# Shaping a minibinder against a DUF2383 domain protein

A tryptophan lay at the centre of the binding site on the target, a DUF2383 domain-containing protein from Pseudomonadaceae, with leucines and arginines around it. All structures and binding effects described here were predicted by computation, and none was measured in a laboratory.

Target sequence: MPTLDKTLTQLNHLLMSCHDARLSYRRLAGRASTSEQQRLFNEREQQCSALIDCLHTQILTYGGRPAQHLSLLGALRHGWRSFTVLLLPELGRTRIRTALHNEQRIRHGVEQVFAEQLSPRFRQQLLEHRSLSVDFESRVRAKLET

Starting binder, 65 residues: SDEERKEAIVDAADDIFFAMVDETEERIQEPEESGGSGEETERLIASLIRAVFSLAASLVALLRQ

The binder's first helix offered F17 and F18 to that tryptophan, target W80, and acidic side chains to target R77, R97 and R105. Its third helix laid hydrophobic residues along target L72, L76, W80, F83 and L87. Each step was made on, and compared with, the best design so far, called the template.

## Around the central tryptophan

Step 1 combined F18L in the first helix with L48Y in the third, and the predicted effect was negative. Binder F18 had rested against target R77, W80, R81 and H101, whereas leucine reached only H101. The tyrosine kept target L76 and added L73, which binder T24 also met. The uncompensated loss at position 18 may have been responsible, but the bulkier tyrosine could not be ruled out. Neither substitution was kept.

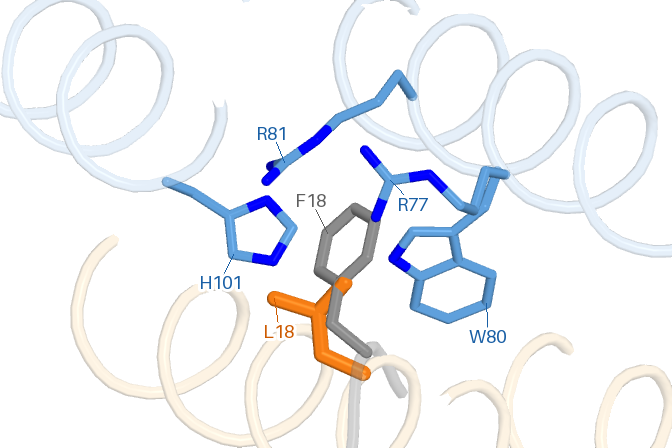
Binder F18L beside target R77, W80, R81 and H101, with the old side chain gray, the new one orange and target residues blue. Only one of the repeated predictions is pictured each time, with dashes for its possible hydrogen bonds; a bond that most other predictions lack is treated as absent in the text.

In step 2, V52S in the third helix was expected to make little difference. Valine had leaned on target W80, while the small, polar serine only grazed W80 and L76. Binder A13 settled against W80, perhaps offsetting the loss. The template kept its valine.

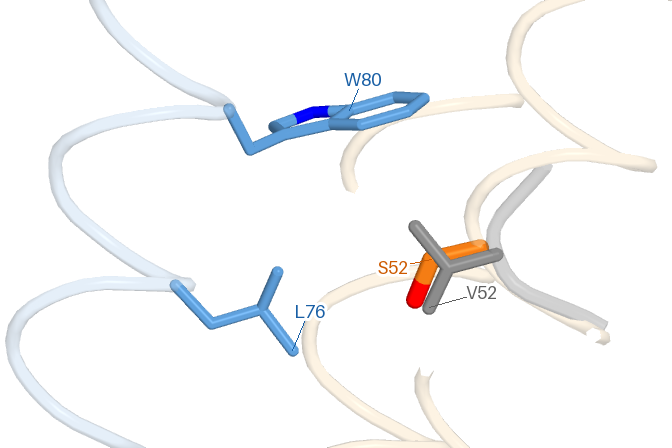
Binder V52S with target L76 and W80.

Step 3 paired V21L with L48V, for a neutral predicted effect. In the first helix, the longer L21 retained target R77 and reached L76. In the third, the shorter V48 drew back from L76, so the substitutions may have balanced. Binder A13 and E25 also gained contact with target W80 and H13, respectively, but the template stood.

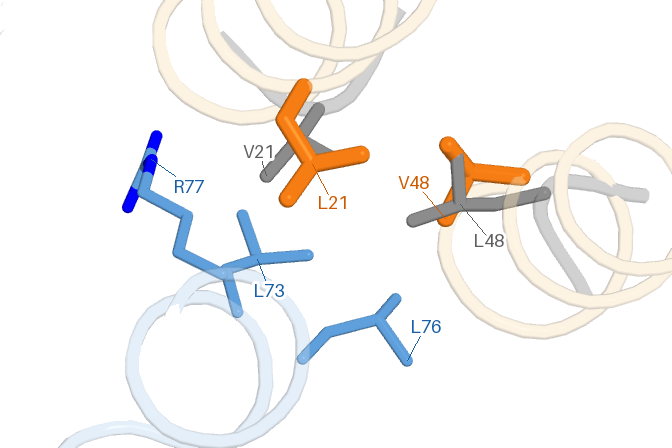
Binder V21L and L48V among target L73, L76 and R77.

A13F and E32T, in step 4, were together expected neither to help nor to hurt, and were dropped. Despite its large ring, phenylalanine at this first-helix position only brushed target W80, as alanine had. Position 32, in the binder's second helix, made no lasting contact with either side chain.

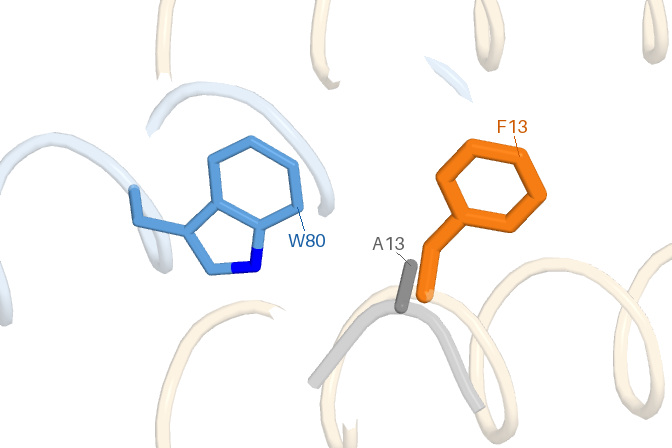
Binder A13F near target W80.

For L59M in step 5, the predicted effect was negligible. This third-helix leucine had touched target W80 and L87. The more flexible methionine held W80 but exchanged L87 for F83 and T84, apparently an even trade, and leucine stayed.

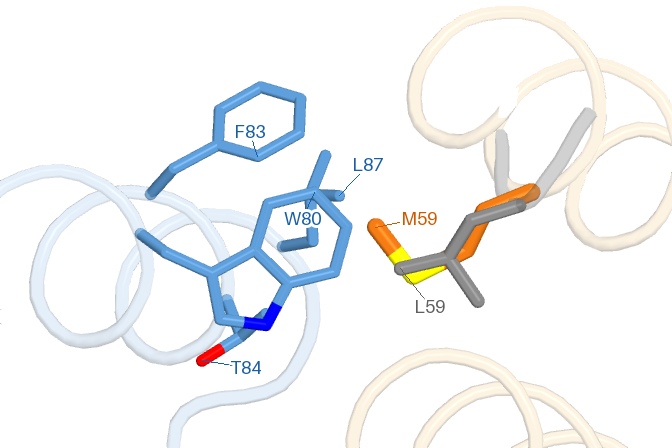
Binder L59M with target W80, F83, T84 and L87.

## The early turns of the first helix and the target loop

Step 6 introduced D11N and V21I, with little predicted effect. Asparagine, being uncharged, replaced the salt bridge to target R97 with hydrogen bonding. Isoleucine extended the contact at position 21 from target R77 to L73 and L76, and binder A13 met target W80. Broader packing may have compensated for the lost charge pairing. The pair was not retained.

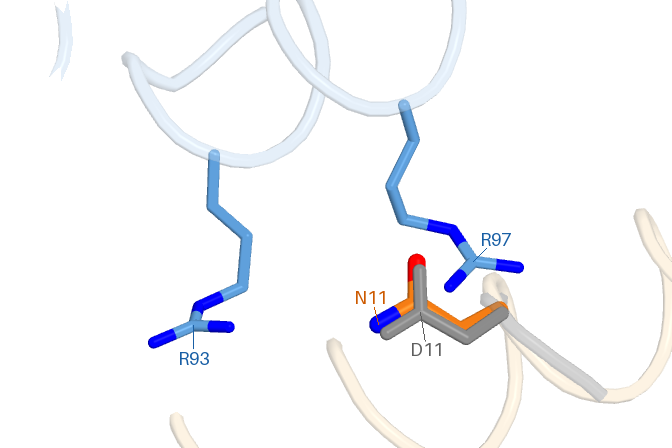
Binder D11N with target R93 and R97.

In step 7, E3R was expected to help. Glutamate, near the binder's amino terminus, had made no stable contact. Arginine reached the target loop, lying against L88 and hydrogen bonding to the backbone of P89. Its long aliphatic stem and hydrogen-donating tip plausibly suited a loop offering both a nonpolar side chain and a backbone carbonyl. This design became the template.

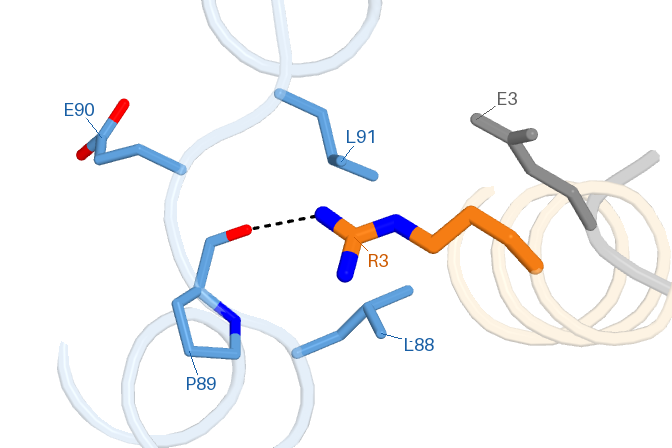
Binder E3R beside target L88, P89, E90 and L91.

Step 8 made K6E, one turn along, and the predicted effect was neutral. Both side chains lay against target L88, suggesting that their methylene groups mattered more there than their charge. A contact between binder I49 and target L76 disappeared, and lysine remained in the template.

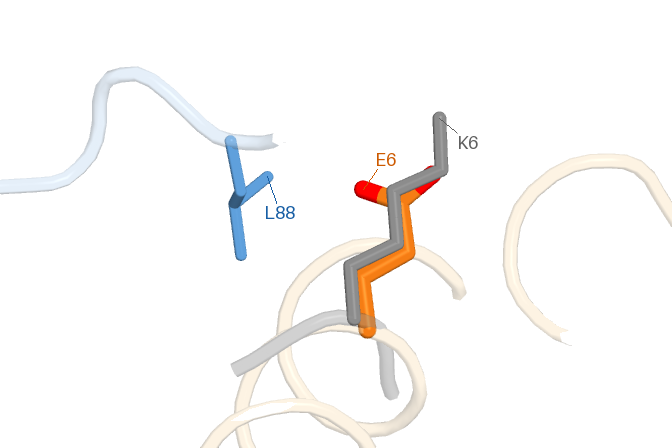
Binder K6E with target L88.

The predicted effect of D14N, in step 9, was positive. Aspartate and asparagine both hydrogen bonded to target W80, and binder D11 lost a backbone hydrogen bond to target R97, so the contacts did not explain the gain. One possibility was that a neutral amide cost less to bury than a carboxylate. N14 joined R3 in the template.

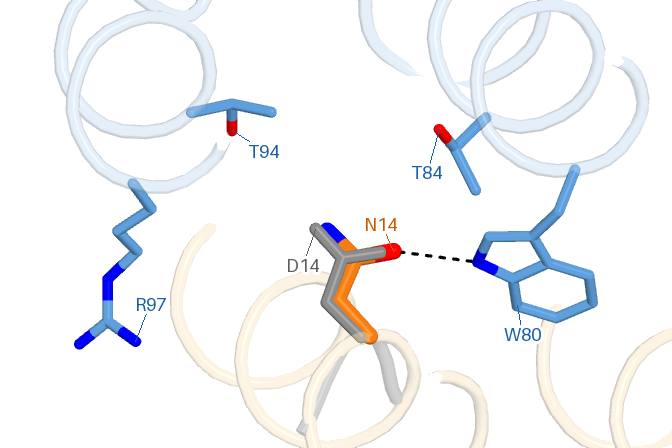
Binder D14N among target W80, T84, T94 and R97.

Step 10, D11E, was expected to change little. Aspartate in this template formed salt bridges with target R93 and R97. The longer glutamate preserved them while shifting its packing from R97 to R93, which binder E7 no longer leaned on. Either acid seemed to suit these arginines, and aspartate was kept.

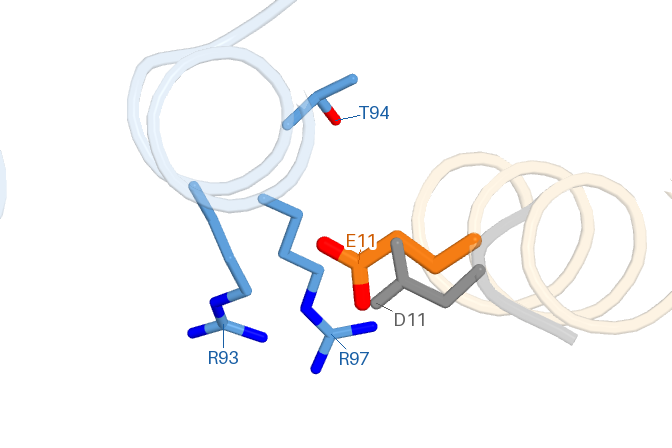
Binder D11E with target R93, T94 and R97.

A13F returned alone in step 11, and its predicted effect was negligible. The ring again only skimmed target W80, suggesting that position 13 was poorly placed to use extra bulk. Binder E7 lost its packing against target R93, and the template was unchanged.

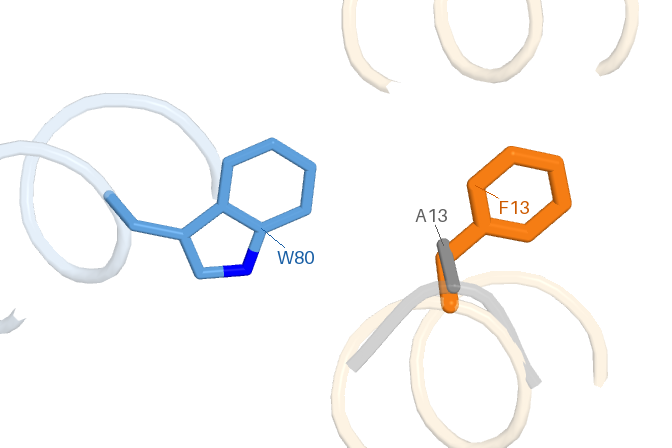
Binder A13F beside target W80.

With E7W in step 12, neither help nor harm was expected. Glutamate had touched target L91 and formed a salt bridge with R93. Tryptophan instead spread across target L88, P89, E90 and L91, while binder R3 lost its hold on L88 and P89. The two large side chains may have competed for the same loop. E7 stayed.

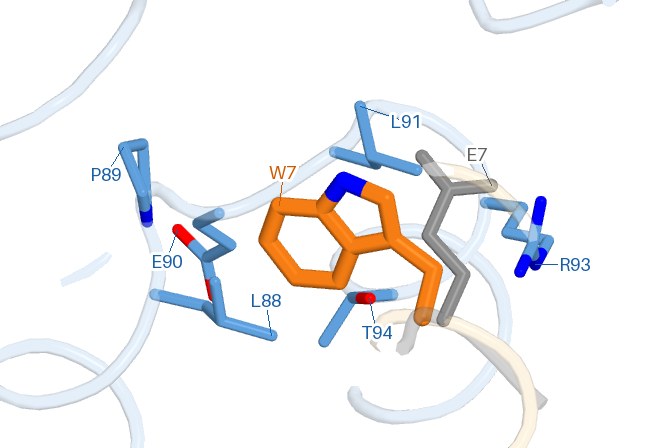
Binder E7W with target L88, P89, E90, L91, R93 and T94.

## The basic patch and its margins

Step 13 combined F18D with E33L, and the pair was expected to help. Aspartate gave up the ring's packing against target R77 and W80, kept H101 and formed a salt bridge with R81. Binder N14 also engaged R81, and binder D11 hydrogen bonded to target T94, although binder E7 let go of target R93. Position 33, in the second helix, had no stable contact before or after. Charge pairing at position 18, which leucine could not offer in step 1, was thus the likelier explanation, but neither substitution was tested alone. Both entered the template.

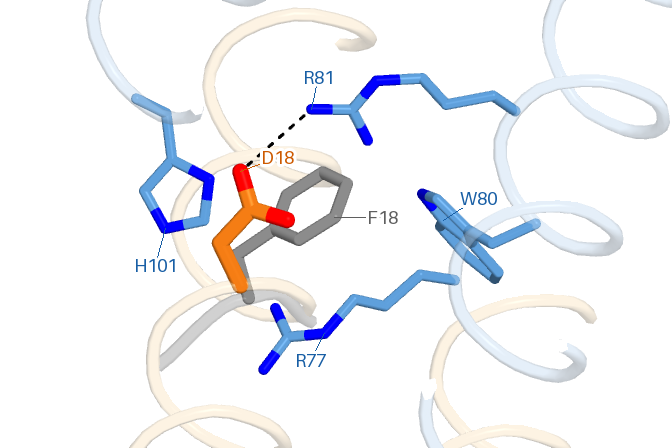
Binder F18D among target R77, W80, R81 and H101.

In step 14, D11E with Q29R had a neutral predicted effect. Glutamate held target R93 and T94 but lost R97. At the far end of the first helix, arginine rested on target H13 without glutamine's hydrogen bond. Binder E7 and L33 picked up target L88 and T9, respectively, while binder R3 and A56 released target L91 and W80. The pair was set aside.

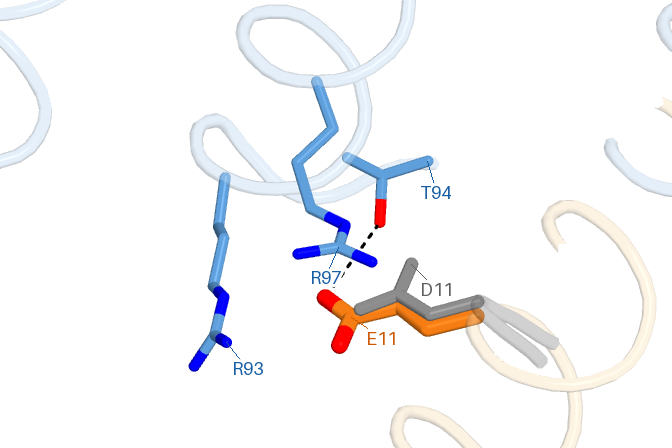
Binder D11E beside target R93, T94 and R97.

Step 15 isolated Q29R, which was expected to make little difference. Contact with target H13 again survived without the hydrogen bond, and binder E26 gained a hydrogen bond to target H108, possibly in compensation. The template kept glutamine.

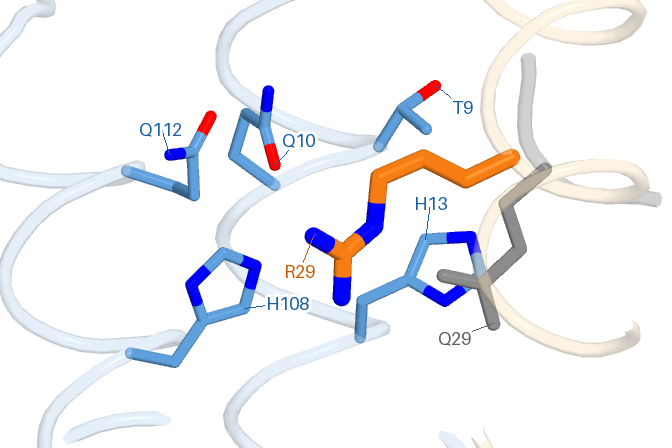
Binder Q29R with target T9, Q10, H13, H108 and Q112.

For D22N in step 16, the predicted effect was strongly negative. This first-helix aspartate had formed salt bridges with target R77 and R105 and hydrogen bonded to H101. Asparagine managed only hydrogen bonding to R77. Binder E7, D11 and D18 also lost contacts with target L91, T94 and H101, respectively, although binder D15 gained a hydrogen bond to H101. Because the two side chains are nearly the same size, the missing charge was the probable cause. D22 was retained.

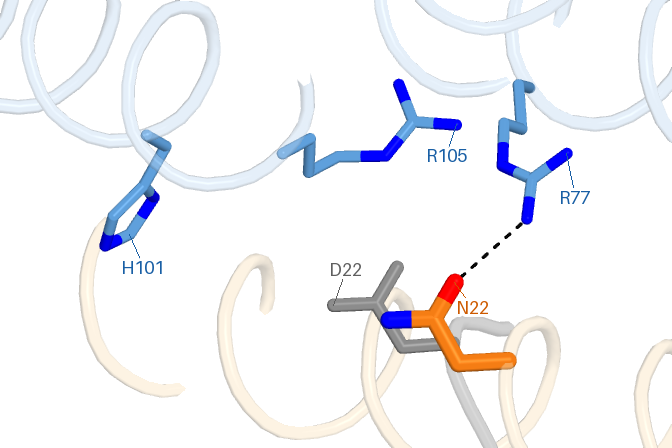
Binder D22N with target R77, H101 and R105.

I28V, in step 17, was expected neither to help nor to hurt. Isoleucine, late in the first helix, had only grazed target L73, so little was surrendered when the shorter valine fell out of reach. Binder I45 also slipped off target L72. The substitution was not adopted.

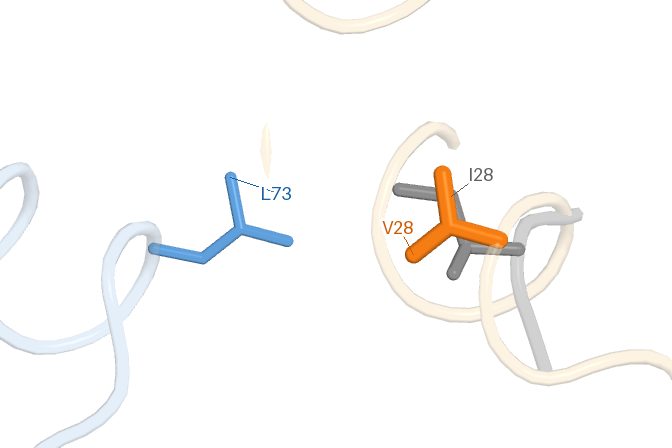
Binder I28V near target L73.

Step 18 joined D11E to L48A, with no appreciable predicted effect. Glutamate kept the salt bridge to target R93 and still touched R97, but lost the polar bonds to R97 and T94. In the third helix, alanine no longer reached target L76. Binder T24 and E26 gained target L73 and H108, respectively, while binder R3 and A56 lost target L91 and W80. The template stood.

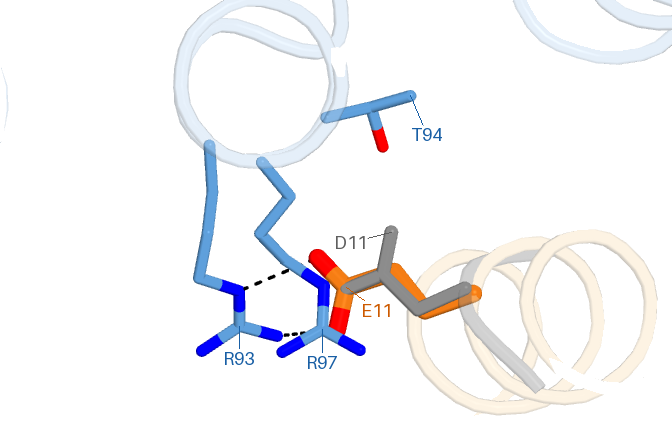
Binder D11E near target R93, T94 and R97.

## The interface as a whole

The best design was the template from step 13, carrying E3R, D14N, F18D and E33L. Relative to the start, their combined predicted effect was strongly positive, and the interface was modelled with confidence.

Final binder: SDRERKEAIVDAANDIFDAMVDETEERIQEPELSGGSGEETERLIASLIRAVFSLAASLVALLRQ

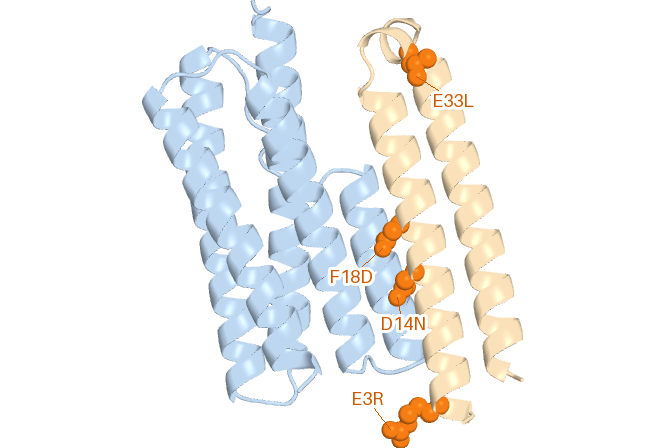
The final complex, with the target pale blue, the binder pale orange and side chains that differ from the start as orange spheres.

The predictions favored an acidic first helix facing the target's arginines. The clearest requirement was a carboxylate at binder position 22, pairing with target R77 and R105. Binder D11, D15, D18 and E25 extended that network, although position 11 tolerated glutamate and, in a paired substitution, asparagine. The preference for acid was local: a neutral amide was favored at position 14, beside target W80, and arginine at position 3, by the target loop.

Binder F17 and V21, with the third helix's nonpolar face from I45 to L63, covered target W80 and the neighboring leucines. Many of those positions went untested, and varying positions 13, 21, 48, 52 and 59 brought no predicted gain. The changes to avoid were neutralizing D22 and combining leucine at position 18 with tyrosine at position 48.